Student: The site centres on a phenylalanine just past the end of a helix, in a phosphate ABC transporter substrate-binding protein from Glaciecola sp. The binder is a nanobody, numbered sequentially rather than by an antibody scheme.

The target is: MPLVLAVHQDNEISSLDKKDVIDIYMGRYSTFPNGQIAKPVDFPTNSIERTTFYQALVGKTERKINAYWSRLLFSGRATPPLEASSKQAVIDLLGESTLIYIHKGDITKEMKIVYQL

The starting binder is: QVQLQESGGGLVAAGGSLRLSCAASGNNFKIDEMGWYRQAPGKERELVASISSGGSTKYADSVKGRFTISRDNAKNTVYLAMASLKPEDTAVYYCAALAYVFDGDNRDYYELKVYWGQGTQVTVSS

Backbone model:
């Protein structure tokens, strides 16, 4: 089942390209392309969704992603995505500013797909 | 795992000096960068100074010219020499280390983590 990127149905963003998703999830930008605040959400550490997501997005293991964030946090340069405690928590964190990844089969009526991995 | 032990905090009059020390210990690690953060009451923790294994330093603007960070690589120890102290420097000072932690002798398989000391209080009286 492929992973997709989703926002809330009411979000003005209707599509993102791969570069937009990378820029937001890797902390290069704190906004969607339209200038609105973007709050990326991660699945729990060591979850299949999280491991699959970063491998597909940037070709990196979760360990290498964690190292990337350790360097940025030490320097005070960026804030990592908010880590959800479960799949249900990812769904519950969906709000007007959030960006999530999730399996296409788990998309709800409140979600709008903006990119497919 | 890496353990960090701070020392050197205390009470000092404004204009005075203190020297903080922090030693890293543990197994199967290599320090990439060490530094000092501080957290004053009601404020967020902020970077004060950092130093890389190669000796490159960074300082917060508020401490430039007054604080000097240095490092003894053989001892995995970082020092913060604080001079011309002001009441606004009052805070808990935390040692921090960015370290590679290796799985046995396999240098290609590592985690890069930030480690924190317990903190040492610096109080500057007016």
């Amino acid at each position: 089942m492929p992973l997709v990127l989703a926002v809330h149905q009411d979000n003005e963003i209707s599509s993102l390209d791969k570069k937009d998703v990378i820029d937001i999830y890797m902390g290069r930008y704190s906004t969607f392309p339209n200038g609105q605040i973007a709050k990326p959400v991660d699945f729990p550490t060591n979850s299949i969704e999280r491991t699959t997501f970063y491998q597909a997005l940037v070709g990196k293991t979760e360990r290498k992603i964690n190292a990337y964030w350790s360097r940025l946090l030490f320097s005070g340069r960026a804030t990592p995505p908010l880590e959800a405690s479960s799949k249900q928590a990812v769904i519950d964190l969906l709000g007007e500013s959030t960006l999530i990844y999730i399996h296409k089969g788990d998309i709800t009526k409140e979600m709008k797909i903006v990119y497919q991995l | 795992q890496v353990q960090l032990q701070e020392s050197g905090g205390g009470l000092v009059a404004a204009g005075g000096s203190l020297r903080l020390s922090c030693a890293a210990s543990g197994n199967n690690f290599k320090i990439d960068e060490m530094g000092w953060y501080r957290q004053a009451p009601g404020k967020e923790r902020e970077l004060v100074a950092s130093i890389s294994s190669g000796g490159s330093t960074k300082y917060a603007d508020s401490v430039k010219g007054r604080f000097t960070i240095s490092r003894d690589n053989a001892k995995n120890t970082v020092y913060l020499a604080m001079a011309s102290l002001k009441p606004e420097d009052t805070a808990v000072y935390y040692c921090a280390a960015l370290a590679y932690v290796f799985d046995g002798d396999n240098r290609d398989y590592y985690e890069l983590k930030v480690y924190w000391g317990q903190g040492t209080q610096v109080t500057v009286s007016s």

Tutor: Every structure and every change in binding here is predicted, not measured. Each candidate is compared with the baseline, the best design so far.

Student: In the binder's CDR3, Tyr110 hydrogen-bonds through its backbone to the target's Arg63. Is binding preserved, improved or reduced by Tyr110 to Glu?

Tutor: Reduced, in the prediction, and no reliable pose emerges. A backbone bond needs no particular side chain, so that contact doesn't explain it. The ring may help shape the loop.

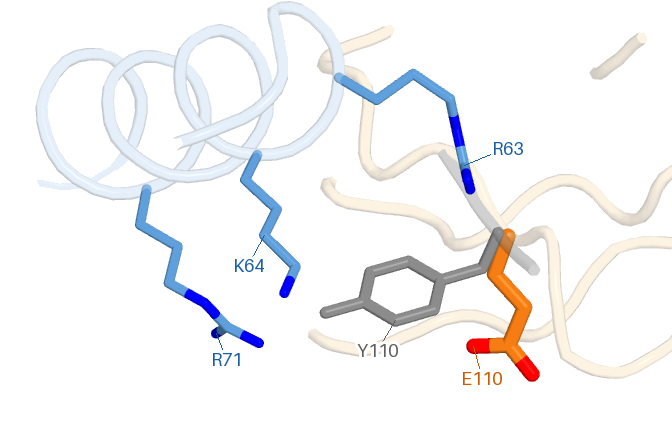
Tyr110 to Glu near the target's Arg63, Lys64 and Arg71, with the old side chain gray, the new one orange and target residues blue. The close-ups each come from a single predicted structure, whose polar contacts are dashed; a bond that most other predictions lack is treated as absent in the text.

Student: Leu98, also in CDR3, rests against the target's Ser70, Arg71 and Phe74. Does Leu98 to Asp make it bind better?

Tutor: No, predicted binding is far worse, with no convincing placement. Burying a charge beside the phenylalanine is probably too costly, even with an arginine nearby.

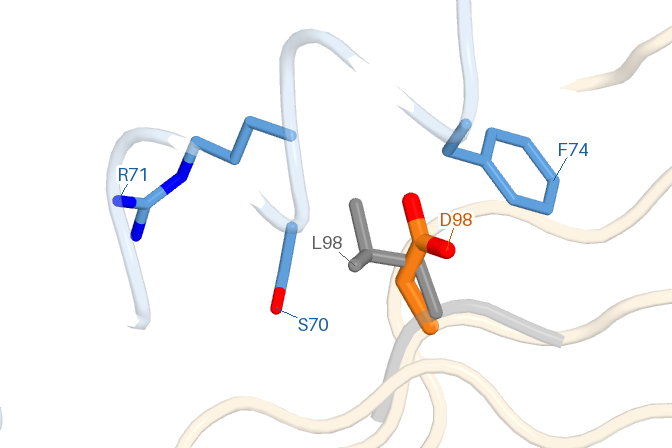
Leu98 to Asp, laid onto the baseline pose, with the target's Ser70, Arg71 and Phe74.

Student: CDR3's Tyr100 hydrogen-bonds to the target's Arg71, and Glu111 lies against its Arg63. Should Tyr100 to Leu with Glu111 to Leu go into affinity maturation?

Tutor: No, the pair seems to undermine predicted binding badly, and the pose is uncertain. Leucines may be poor partners for arginines, but neither change can be blamed alone.

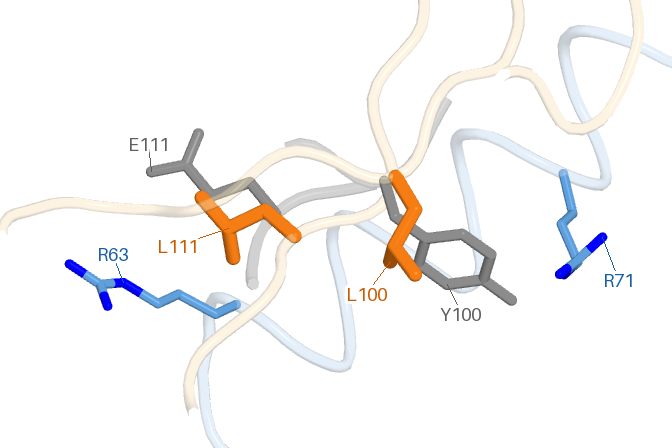
Tyr100 to Leu and Glu111 to Leu, with the target's Arg63 and Arg71.

Student: Back to Leu98, against the target's Ser70, Arg71 and Phe74. What does Leu98 to Thr do?

Tutor: Improvement, as modelled, so this becomes the baseline. The binder shifts: Thr98 meets the target's Ser70 and Leu73, framework Tyr37 settles against Leu73 and Phe74, and framework Leu47 also reaches Phe74. The binder's Tyr100 and Leu112 let go of Arg71, and Leu112 leaves Ala67 too. A smaller, uncharged side chain seems to let the hydrophobic patch sit closer to the framework.

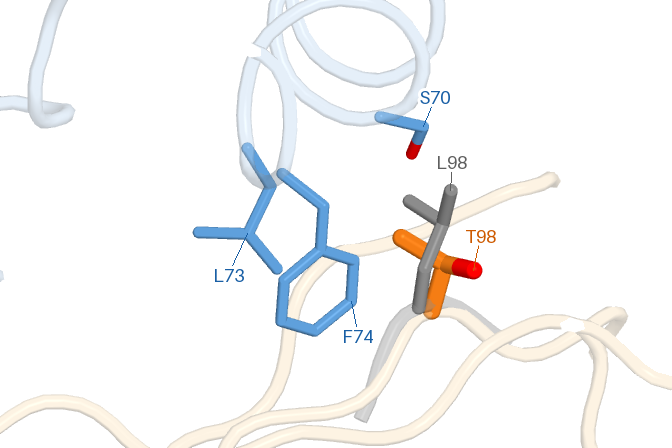
Leu98 to Thr, with the old binder laid onto the new pose, beside the target's Ser70, Leu73 and Phe74.

Student: Gly35 in CDR1 grazes the target's Phe74, and Ala97 in CDR3 grazes its Leu73 and Phe74. What would you anticipate from Gly35 to Arg with Ala97 to Leu?

Tutor: A steep predicted decline, without a dependable pose. Both add bulk where there may be little room, though their effects can't be separated.

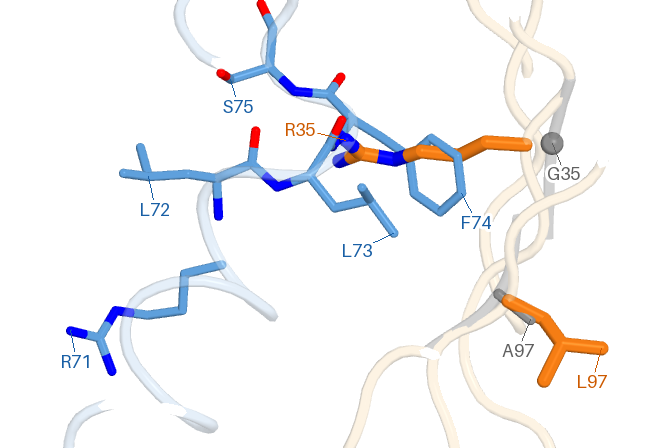
Gly35 to Arg and Ala97 to Leu, laid onto the baseline pose, with the target's Arg71 through Ser75.

Student: Ala96 in CDR3 touches the target's Phe74. Is binding preserved, improved or reduced by Ala96 to Ile?

Tutor: Greatly reduced, by prediction, and the binder finds no clear position. Isoleucine is hydrophobic, but its branched bulk probably takes space the ring needs.

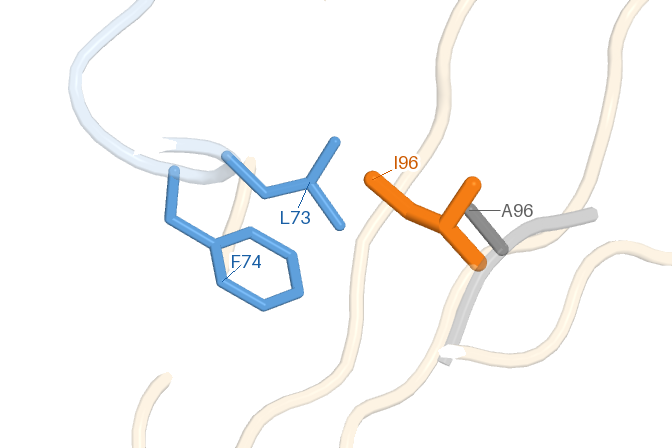
Ala96 to Ile, with the target's Leu73 and Phe74.

Student: Val114 in CDR3 sits against the target's Trp69, Ser70 and Leu73. Does Val114 to Lys help?

Tutor: No, it is expected to bind far worse, with no trustworthy pose. This largely nonpolar surface likely offers nothing to compensate a buried charge.

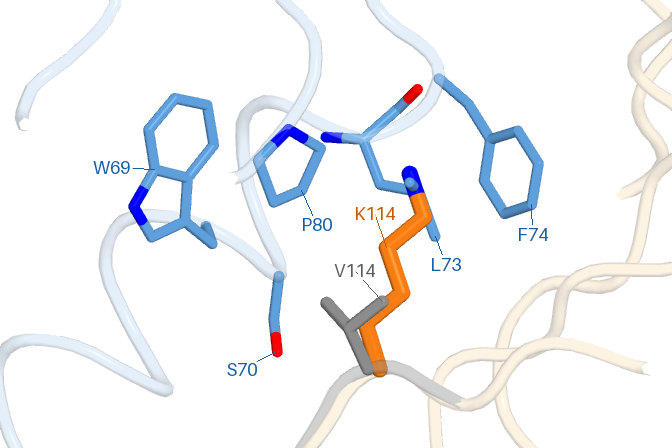
Val114 to Lys, laid onto the baseline pose, with the target's Trp69, Ser70, Leu73, Phe74 and Pro80.

Student: Thr98 touches the target's Ser70 and Leu73, while CDR3's Tyr109 has no consistent contact. Should Thr98 to Leu with Tyr109 to Asp go forward?

Tutor: No, together they seem to weaken computed binding. Asp109 only brushes the target's Arg63, and Leu98 returns to Ser70, Arg71 and Phe74. The binder's Tyr100 regains Arg71, while Tyr37 and Leu47 lose their hydrophobic packing. That resembles the starting pose, which suggests leucine is responsible without proving it.

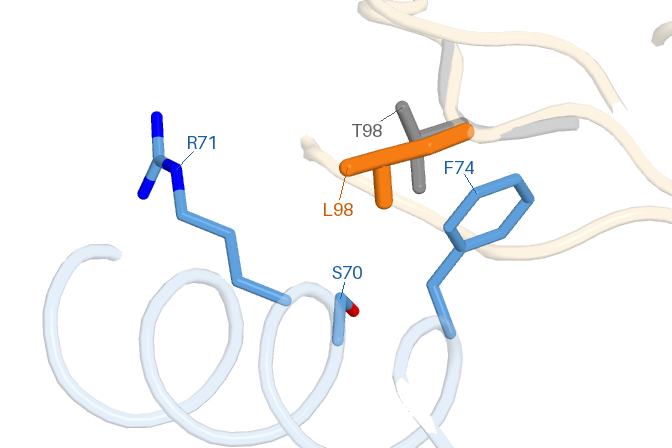
Thr98 to Leu, with the old binder laid onto the new pose, beside the target's Ser70, Arg71 and Phe74.

Student: Tyr110 still has its backbone bond to the target's Arg63. A verdict on Tyr110 to Asp?

Tutor: Decline, and a large one in the prediction. Asp110 forms a salt bridge with Arg63, but the binder's Val114 loses the target's Ser70. Both acids fare poorly here, so the tyrosine may provide support that a charge pair can't replace.

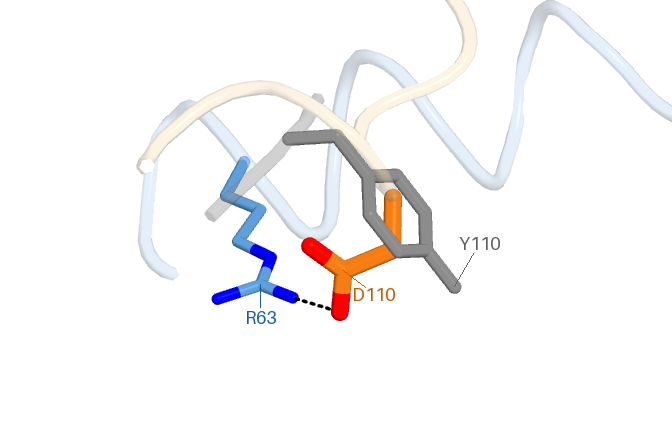
Tyr110 to Asp, with the target's Arg63.

Student: Ser50 in CDR2 presses on the target's Phe74. What would you anticipate from Ser50 to Gly?

Tutor: A predicted improvement, giving a new baseline. Gly50 hardly touches the ring. The binder's Lys58 trades a hydrogen bond to Phe74's backbone for contact with Ser75, Tyr37 loses its packing with Phe74, and Leu112 loses a backbone bond to Ser70. Those contacts don't explain the gain; removing the side chain may relieve crowding.

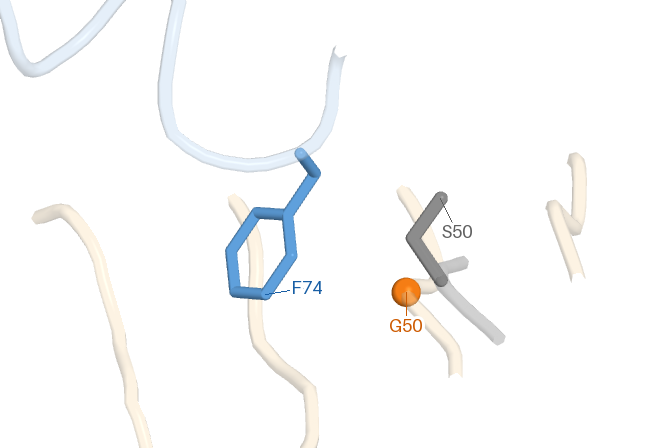
Ser50 to Gly, with the target's Phe74.

Student: In this baseline, Tyr109 lies along the target's Arg63 and hydrogen-bonds to it. Is binding preserved, improved or reduced by Tyr109 to Asp alone?

Tutor: Preserved, as computed, and the baseline stays. Asp109 makes a salt bridge with Arg63, and framework Glu44 makes one with the target's Lys39. If exposed to water, such pairs may be worth little more than what they replace.

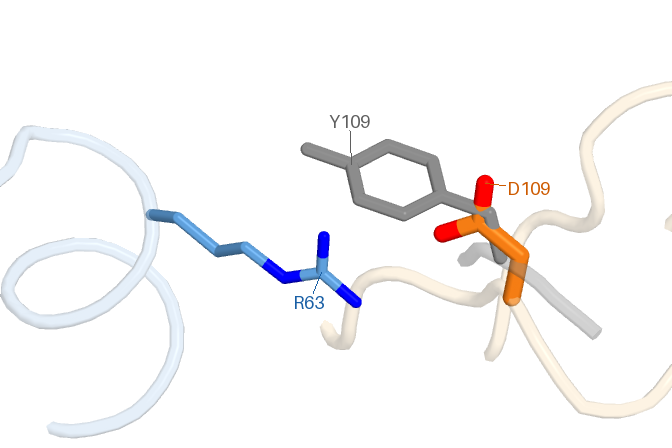
Tyr109 to Asp, with the target's Arg63.

Student: Glu33 in CDR1 contacts the target's Phe74. Does Glu33 to Ser improve binding?

Tutor: No, predicted binding stays about the same, so we keep the baseline. Ser33 still touches Phe74, and the binder's Tyr37 regains its packing there. The acid appears dispensable.

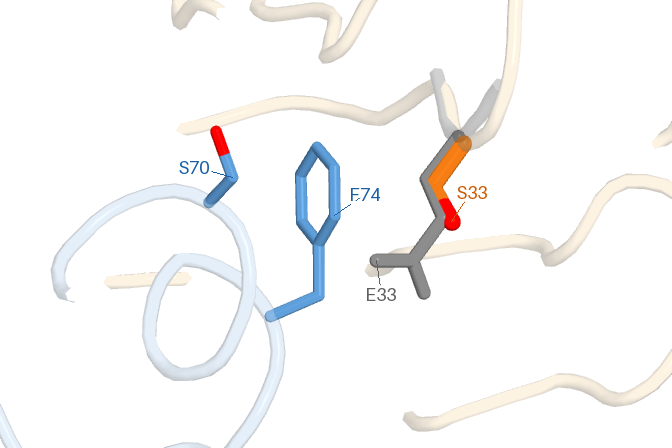
Glu33 to Ser, with the target's Ser70 and Phe74.

Student: Glu33 is still on the target's Phe74, and Val114 on its Trp69, Ser70 and Leu73. Should Glu33 to Ser with Val114 to Ile go forward?

Tutor: Yes, the pair seems to boost modelled binding, and both enter the baseline. Each keeps its partners, and the binder's Tyr37 again meets Phe74, although its Lys58, Lys113 and Trp116 lose the target's Ser75, Asn66 and Pro80, respectively. Since Ser33 alone is neutral, isoleucine probably supplies the gain, at least alongside serine, by filling the hydrophobic patch more fully.

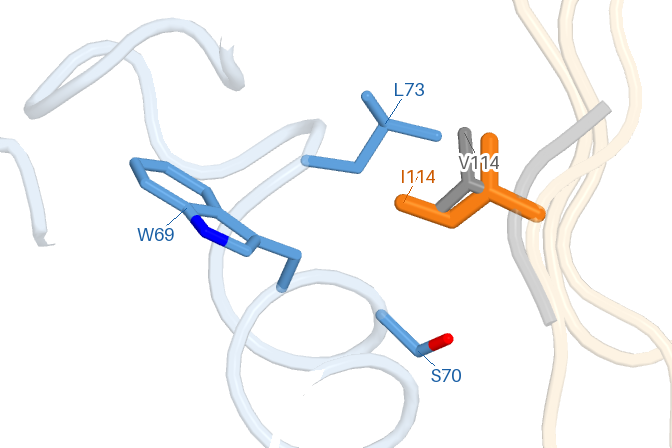
Val114 to Ile, with the target's Trp69, Ser70 and Leu73.

Student: Ala97 lightly touches the target's Phe74. A verdict on Ala97 to Pro?

Tutor: Decline, a severe one by prediction, with no settled pose. Proline lacks a backbone amide hydrogen and may distort the base of CDR3.

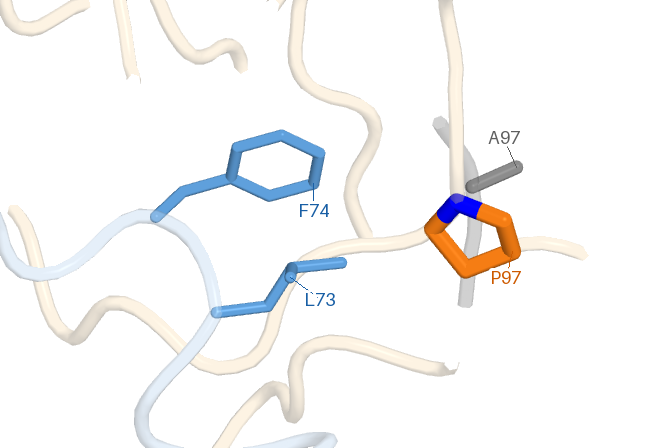
Ala97 to Pro, laid onto the baseline pose, with the target's Leu73 and Phe74.

Student: Glu111 lies against the target's Arg63. What would you anticipate from Glu111 to Pro?

Tutor: A decline in expected binding. Pro111 still touches Arg63 and the binder's Lys113 gains the target's Thr45, but Tyr110 loses its backbone bond to Arg63 and Thr98 loses Leu73. Proline probably bends the loop out of position.

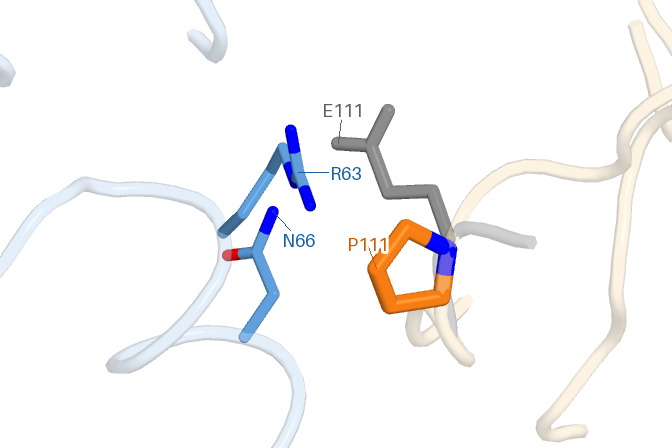
Glu111 to Pro, with the target's Arg63 and Asn66.

Student: Which design comes out best?

Tutor: The one carrying Glu33 to Ser, Ser50 to Gly, Leu98 to Thr and Val114 to Ile. It is predicted to bind far better than the start, with moderate confidence in the modelled interface.

Its sequence is: QVQLQESGGGLVAAGGSLRLSCAASGNNFKIDSMGWYRQAPGKERELVAGISSGGSTKYADSVKGRFTISRDNAKNTVYLAMASLKPEDTAVYYCAATAYVFDGDNRDYYELKIYWGQGTQVTVSS

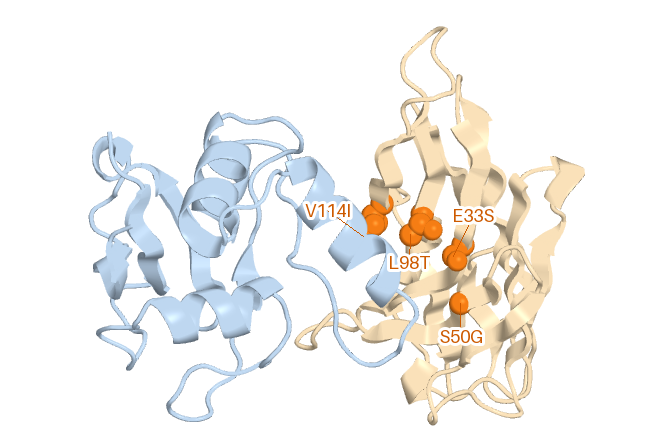
The whole final complex, with the target pale blue, the binder pale orange and side chains that differ from the start as orange spheres.

Student: So what does this target want from a binder?

Tutor: The predictions favor a snug, largely nonpolar fit around the target's Leu73 and Phe74. The binder's Tyr37, Leu47 and Trp116 supply the larger side chains, while small ones suit its Gly50, Ala96 and Thr98, and position 33 accepts serine or glutamate. A branched hydrophobic residue, preferably isoleucine, suits binder position 114, against the target's Trp69, Ser70 and Leu73.

Near the target's Arg63, they favor keeping the binder's Tyr110 and Glu111, while position 109 takes tyrosine or aspartate; new salt bridges there bring no predicted gain. They argue against aspartate at binder position 98, lysine at 114, acids at 110, proline at 97 or 111, and extra bulk crowding the target's Phe74.